# Reading a Binder Interface, One Mutant at a Time

Target, the DUF3293 domain-containing protein from Chloroflexota: MSKLHAFITASMTTRYTLETPDGRQLTLSIGISNAELDSLLLQHQAKCYAYMTAFNPQSTTLSTVENEQRHQQLCSELDQRGFRYLTGKAIPDTGEWEPETCVFVFDMPHSVVLELCQAYAQDGAVVGAFESVPKLMFTNPKLLEEFRILLNDGNRLN

Starting binder, a 64-residue minibinder: MEKFIKIKDEDIFPGFLEINPKLDLEGKIYYVIKVVEEDKNGNEKIIAASIMTEDEFKKFLKRR

## The site

The rankings and structures below are all computed; nobody has measured binding here, and whether any of these designs really binds is unknown.

The target offers a largely greasy surface. One strand, Lys135 to Phe138, lies open at its edge, and helices surround it with Ile8, Met12, Leu114, Leu144, Phe147 and Leu151. Polar groups sit among them, notably His5, His110 and Lys135.

In the starting model, the binder's strand 1 (residues 14 to 21) runs beside the target strand. Gly15 and Leu17 pair with Phe138 and Leu136, backbone to backbone. Phe16 covers His110, Val127, Lys135 and Met137, while Glu18 and Glu44 form salt bridges with Lys135. Strands 2 and 3 and helix 1 reach the surrounding helices.

Each mutant below is built on the incumbent, the best design so far. Try to guess each outcome before reading the result.

## Strand 1 and its neighbor on strand 2

What happens when three adjacent strand 1 residues and one on strand 2 change together, as P14F, G15F, F16L and V35L?

Result: predicted binding is improved, and all four mutations enter the incumbent. Pro14 touches only Met137; Phe14 also reaches His110, Ser111 and Leu114. Phe15 keeps Gly15's backbone pairing with target Phe138 and adds Leu144. Leu35 keeps Val35's contacts and gains Phe138. Leu16, however, retains only Met137, and both salt bridges to Lys135 disappear as the binder shifts. The added greasy surface probably outweighs these losses, but the mutant cannot say which mutation matters most.

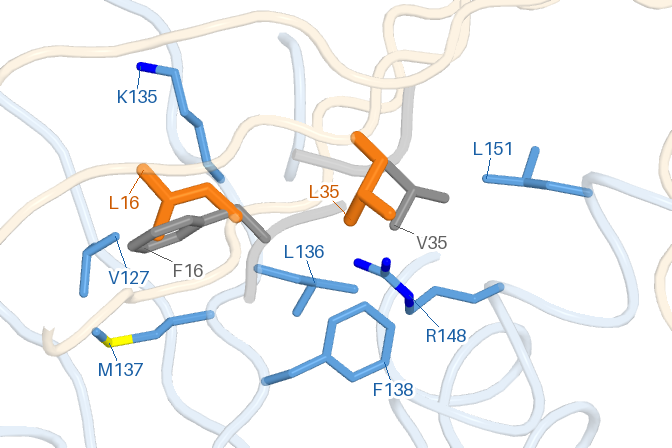
F16L and V35L, with the old side chains in gray, the new ones in orange and target residues, including Met137, Phe138 and Leu151, in blue. Throughout, dashed lines are the polar contacts of just the one model drawn; some don't hold up in repeat predictions, and the text doesn't count them.

Position 16 now holds leucine. What does L16F do, returning the original phenylalanine among the new neighbors?

Result: the mutant scores above the incumbent and replaces it. Leu16 touches only Met137, whereas Phe16 again covers His110, Val127, Lys135 and Met137. Both salt bridges to Lys135 return, though Phe4 loses Leu114 and Pro141. This is a single mutation, so the predicted gain belongs to it, likely because the larger aromatic ring covers more of the patch.

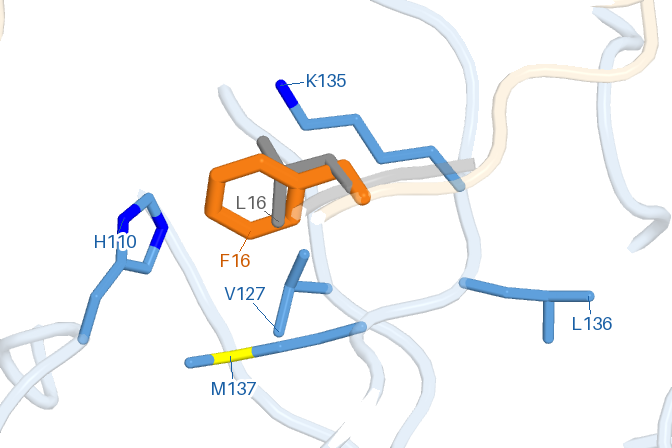
L16F beside target residues His110, Val127, Lys135, Leu136 and Met137.

## The outer face of strand 3

Ala48 lies on strand 3, against the target's Leu151. Does the longer, polar side chain of A48Q help?

Result: predicted binding is unchanged, so alanine stays. Gln48 keeps Leu151, adds contact with Arg148 and hydrogen-bonds to that residue's backbone. The extra bond may add little because water can satisfy the same polar groups when the binder is absent.

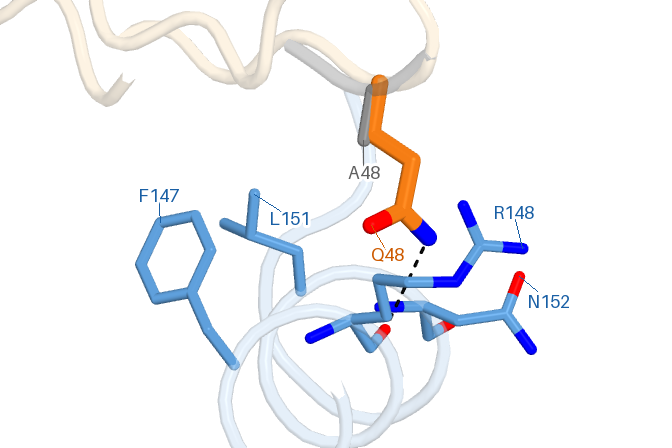
A48Q near target residues Phe147, Arg148, Leu151 and Asn152.

## The first loop and the end of strand 1

Ile5, in the loop before strand 1, has no lasting contact with the target. Does I5F give it a role?

Result: the mutant scores level with the incumbent, which stays as it is. Phe5 does find partners, touching Leu114, Phe138, Thr139, Asn140, Pro141 and Leu144. The contacts alone do not explain why so much new surface brings no predicted gain.

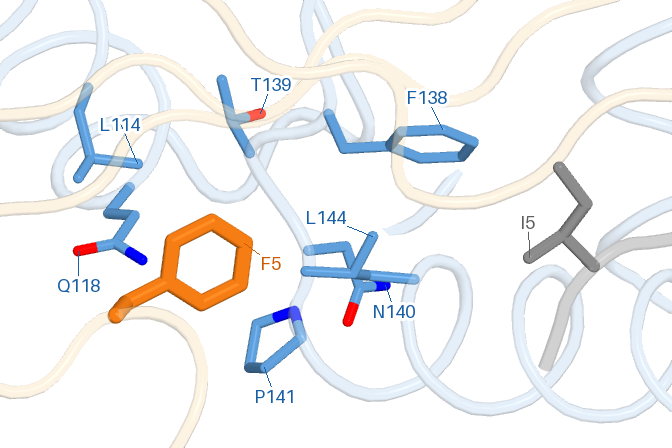
I5F near target residues including Leu114, Pro141 and Leu144, with the old binder laid onto the new pose.

What if I5F is joined by N20V, near the end of strand 1?

Result: this pair is expected to enhance affinity, and both mutations are carried forward. Phe5 now meets Leu114, Thr139, Pro141 and Leu144. Residue 20 makes only slight contact with the target's Gly31 and Val133, as asparagine or as valine. Since I5F alone changes nothing, the gain appears to need N20V or the combination. One possible reason is that valine suits a strand better than asparagine does.

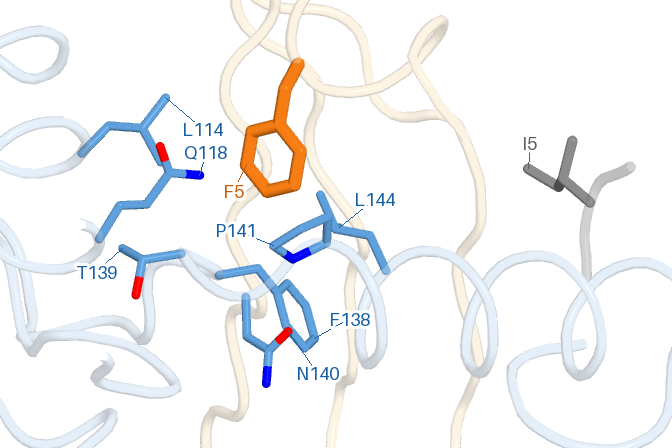
I5F in the paired mutant, near target residues including Leu114, Thr139 and Pro141, with the old binder laid onto the new pose.

## The chain ends and the middle of strand 1

Can the binder accept M1T at its start, F16I in strand 1 and R63Q in helix 1, all at once?

Result: predicted binding is unchanged, and the incumbent keeps its residues. Thr1 trades Met1's contact with Pro141 for one with Glu145. Gln63 loses Arg63's contact with His5. Ile16 gives up His110 and Leu136 but holds Val127, Lys135 and Met137, and the Glu44 salt bridge is lost. Isoleucine is still greasy and fairly bulky, which may be why the trio is tolerated.

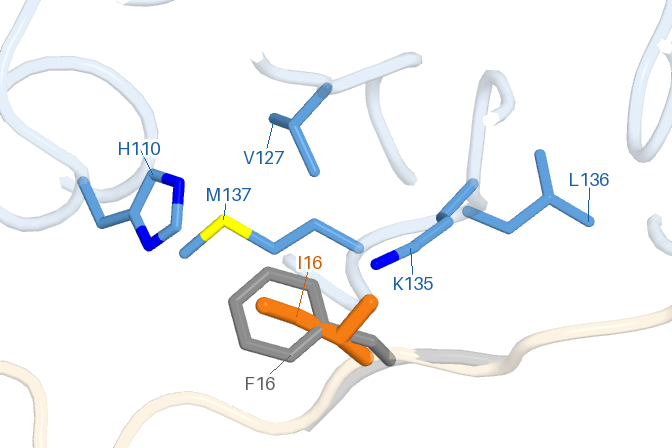
F16I beside target residues His110, Val127, Lys135, Leu136 and Met137.

## Strand 1, strand 3 and helix 1

How does the binder fare with L17M and E18Q in strand 1, S50Q in strand 3 and F60H in helix 1?

Result: predicted binding is reduced, and none of the four is kept. Met17 matches Leu17's contacts, including the backbone pairing with Leu136. Gln18 still touches Lys135 but, being uncharged, loses the salt bridge. Gln50 gains hydrogen bonds to the backbones of Gly154 and Asn155. His60 hydrogen-bonds to His5 but gives up Ile8, Leu150 and Arg156 for Leu157 and Asn158. Losing charge pairing at 18 and greasy surface at 60 may explain the drop, though the mutations are not separated.

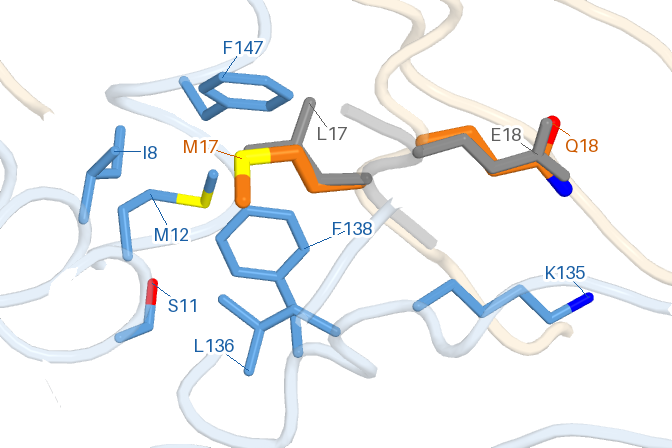
L17M and E18Q near target residues including Ile8, Lys135, Leu136 and Phe147.

## Strand 2 and helix 1

Glu38 on strand 2 hydrogen-bonds to His110, and Leu61 sits in helix 1. What do E38H and L61P do together?

Result: the mutant scores far below the incumbent, which stands. His38 loses the bond to His110 and only grazes Lys135. Pro61 loses everything Leu61 has: contact with Ile8 and Thr9, and a backbone hydrogen bond to Thr9. The damage spreads, as Leu17 and Leu35 both lose Phe147 and the Glu18 salt bridge goes. Proline fits poorly within a helix, a likely contributor, but E38H cannot be cleared.

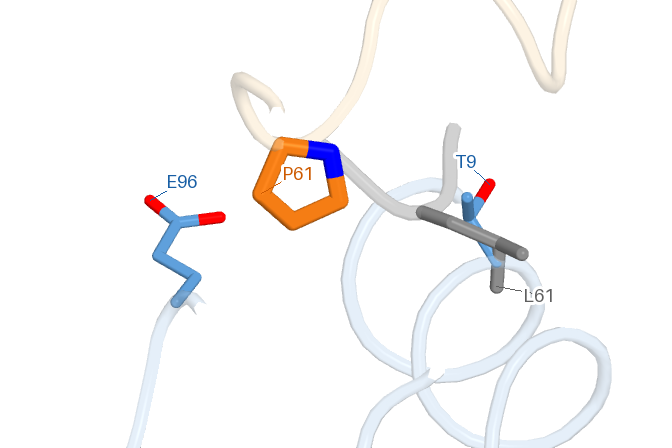
L61P near target residues Thr9 and Glu96, with the old binder laid onto the new pose.

## Strand 1 with strand 3

What follows from F15M and P21D in strand 1, with A49M in strand 3?

Result: predicted binding is greatly reduced, and all three are dropped. Met15 keeps both the backbone pairing with Phe138 and the contact with Leu144. Asp21 loses Pro21's contacts with Gly31 and Ile32, leaving a faint touch on Gly31 and Ser33. Met49 gains a backbone hydrogen bond to Asn155. Elsewhere, Leu17 leaves Ile8 and Phe57 leaves Met12. A charged residue in place of proline beside Ile32 may hurt, but these contacts do not fully account for so large a fall.

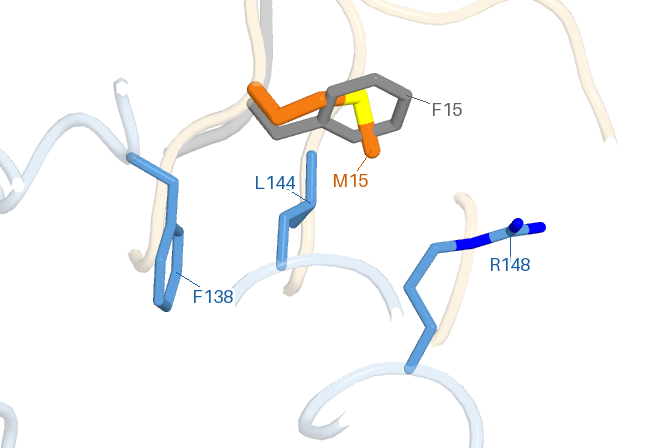
F15M near target residues Phe138, Leu144 and Arg148.

Does the interface survive four conservative swaps: F16M and I19L in strand 1, E44D in strand 3 and F60L in helix 1?

Result: the mutant is expected to reduce affinity severely, and the incumbent holds. The model settles on no trustworthy arrangement, so only the old contacts can be read. Phe16 covers His110, Val127, Lys135, Leu136 and Met137; Ile19 touches Met12; Glu44 forms a salt bridge with Lys135; Phe60 meets His5, Ile8, Leu150 and Arg156. Losing two aromatic rings at once may be part of the cause, but no single mutation can be blamed.

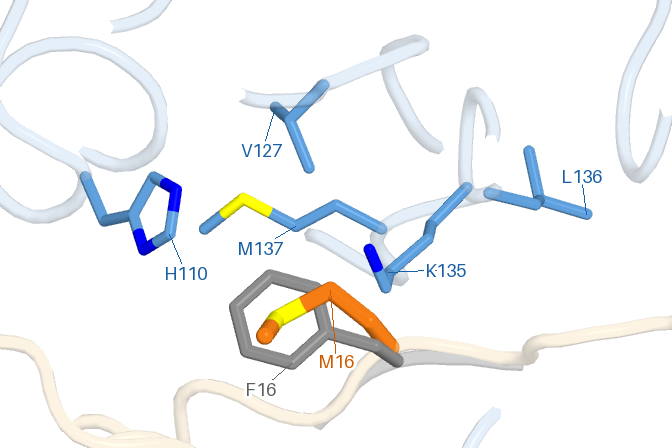
F16M beside target residues His110, Val127, Lys135, Leu136 and Met137.

## Strand 3 and the binder's tail

A48Q appears again, now with K62E in helix 1 and R64S at the last residue. Does the company matter?

Result: predicted binding is improved, and all three mutations join the incumbent. Gln48 touches Leu151, just as Ala48 does. Glu62 comes only loosely near His5, where Lys62 has no steady partner. Ser64 hydrogen-bonds to Ser2 and touches Leu150, while Arg64 makes only faint contact with Met1 and Ser2. Phe60 also turns from His5 and Ile8 toward Phe147 and Leu151. The new tail contacts may help, but K62E and R64S are never separated.

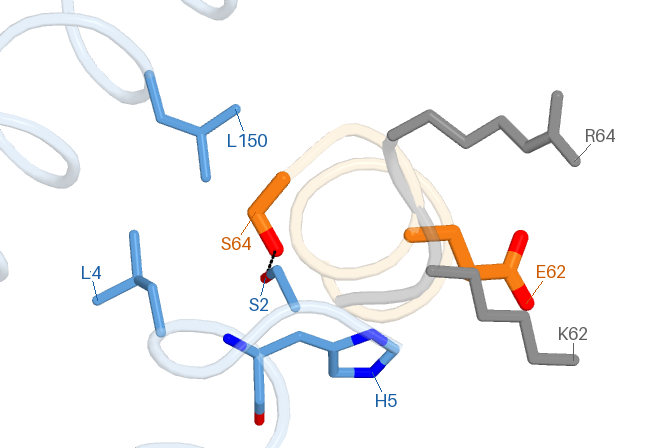
R64S and K62E near target residues Ser2, Leu4, His5 and Leu150, with the old binder laid onto the new pose.

## The first loop, strand 2 and strand 3

Phe4 touches the target's Leu144. Does the binder need it, or can it take F4S together with S50A?

Result: the mutant scores on a par with the incumbent, so neither mutation is adopted. Ser4 loses the contact with Leu144, and residue 50 makes only slight contact before and after. Binder residues Phe5 and Phe15 also touch Leu144 in the incumbent, which may be why losing Phe4 costs so little.

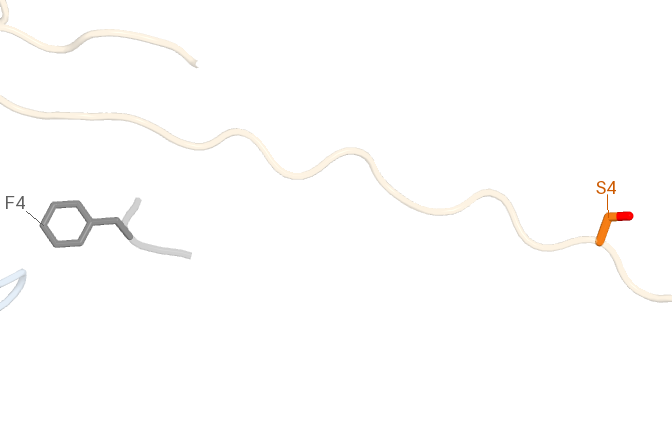
F4S, with the old binder laid onto the new pose and no target residue close enough to be drawn.

What happens with F5A in the loop, I33R and L35Q on strand 2, and E62L in helix 1?

Result: this mutant falls far below the incumbent in predicted binding, and nothing is kept. Again the model finds no reliable arrangement. In the incumbent, Phe5 touches Pro141 and Leu144, Leu35 touches Phe138 and Phe147, Ile33 lies loosely near Phe147, and Glu62 is loosely near His5. Charged and polar groups beside Phe147 are a plausible cause, though the mutations remain entangled.

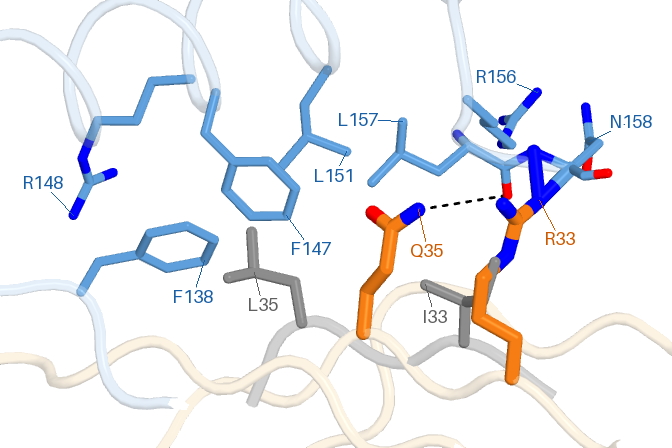
L35Q and I33R near target residues including Phe138, Phe147 and Leu151.

## The start of strand 1

How does the interface respond to I12L in the loop, F14H in strand 1 and A49H in strand 3?

Result: predicted binding is strongly reduced, and the incumbent remains. Leu12 exchanges Leu114 for Pro141. His14 loses all of Phe14's partners: His110, Ser111, Leu114 and Met137. Residue 49 has no steady contact either way. The backbone pairing with Phe138 passes from Phe15 to Leu17, and Phe15 loses Leu144. Histidine is more polar than phenylalanine and may suit this greasy pocket poorly, but the mutations come as a set.

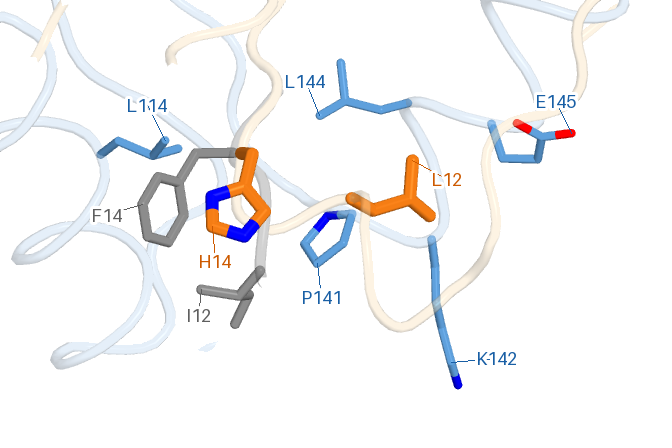
F14H and I12L near target residues including Leu114, Pro141 and Leu144, with the old binder laid onto the new pose.

## Strand 3 and helix 1 near His5

Do M52L in strand 3 and K58E in helix 1 make a difference?

Result: predicted binding stays level, and the incumbent is untouched. Residue 52 has no lasting contact as methionine or leucine. Glu58 gains a hydrogen bond to His5 where Lys58 has no partner. Like the bond gained by Gln48, it may simply replace bonds to water.

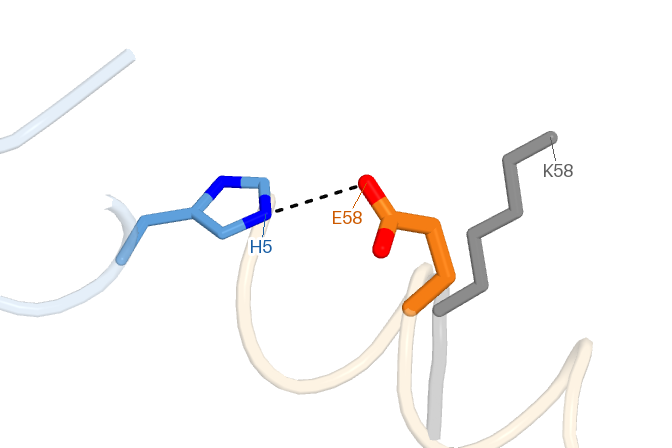
K58E beside target residue His5.

## Strands 1 and 2 with the tail

Can larger or reshaped side chains serve at four contact positions, as F14Y, L17M, L35Y and S64L?

Result: the mutant scores below the incumbent, and all four are set aside. Tyr14 keeps Ser111 and Leu114 but loses His110 and Met137. Met17 moves its backbone pairing from Leu136 to Phe138 and leaves Ile8. Tyr35 drops Phe138 and Phe147 for Leu144. Leu64 loses the hydrogen bond to Ser2 and the contact with Leu150. The strand seems to slip out of register, perhaps because the larger Tyr35 does not fit where leucine does, but the cause is not isolated.

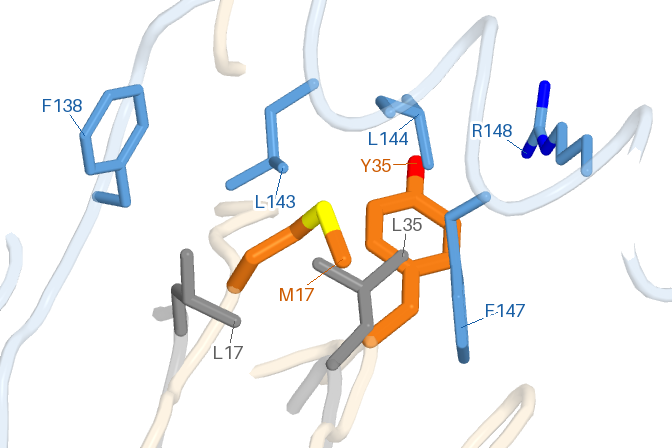
L17M and L35Y near target residues including Phe138, Leu144 and Phe147, with the old binder laid onto the new pose.

## The far end of strand 3

Ser50 only brushes Leu151 and Asn155. Does the long, charged side chain of S50R gain a better hold?

Result: predicted binding is unchanged, and serine stays. Arg50 hydrogen-bonds to the backbone of Leu151 and rests against Asn155. The new polar contact probably does little more than replace contact with water.

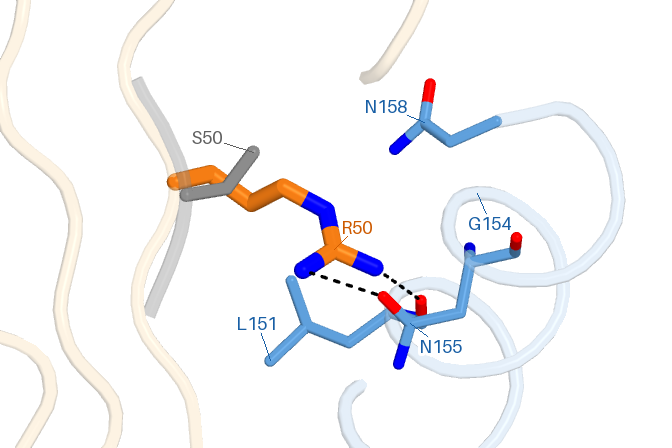
S50R near target residues Leu151, Gly154, Asn155 and Asn158.

## The final design

The overall best is the mutant that adds A48Q, K62E and R64S. Against the start it carries I5F, P14F, G15F, N20V, V35L, A48Q, K62E and R64S, and its predicted binding is far better.

Final binder: MEKFFKIKDEDIFFFFLEIVPKLDLEGKIYYVIKLVEEDKNGNEKIIQASIMTEDEFKKFLERS

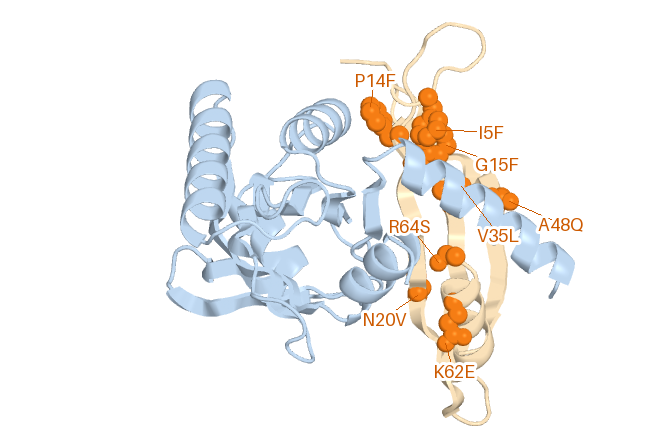
The whole final complex, with the target in pale blue, the binder in pale orange and the side chains that differ from the start as orange spheres.

## What this target wants from a binder

The predictions favor a greasy strand 1 laid along the target's Leu136 to Phe138. Position 16 gives the clearest lesson: phenylalanine beats leucine in a direct test. Isoleucine is tolerated within a trio, while methionine appears only in a failing group. Phenylalanine is also favored at 14, where histidine and tyrosine occur only in mutants that decline. Leucine looks best at 17 and 35, though the alternatives there were never tested alone.

Around this core, the predictions favor keeping Glu18 and Glu44 near Lys135, and Glu38 near His110. The support is moderate: some mutants lose a salt bridge without a predicted penalty. In helix 1, Phe60 and Leu61 serve the greasy helices, and proline at 61 is best avoided. Phe5 seems useful only in company, and Phe4 looks dispensable.

Finally, an added hydrogen bond is no guarantee of predicted gain. Glutamine at 48 and arginine at 50 each gain one and change nothing alone. The predictions reward greasy side chains that fit the central patch, and give little for polar reach at its rim.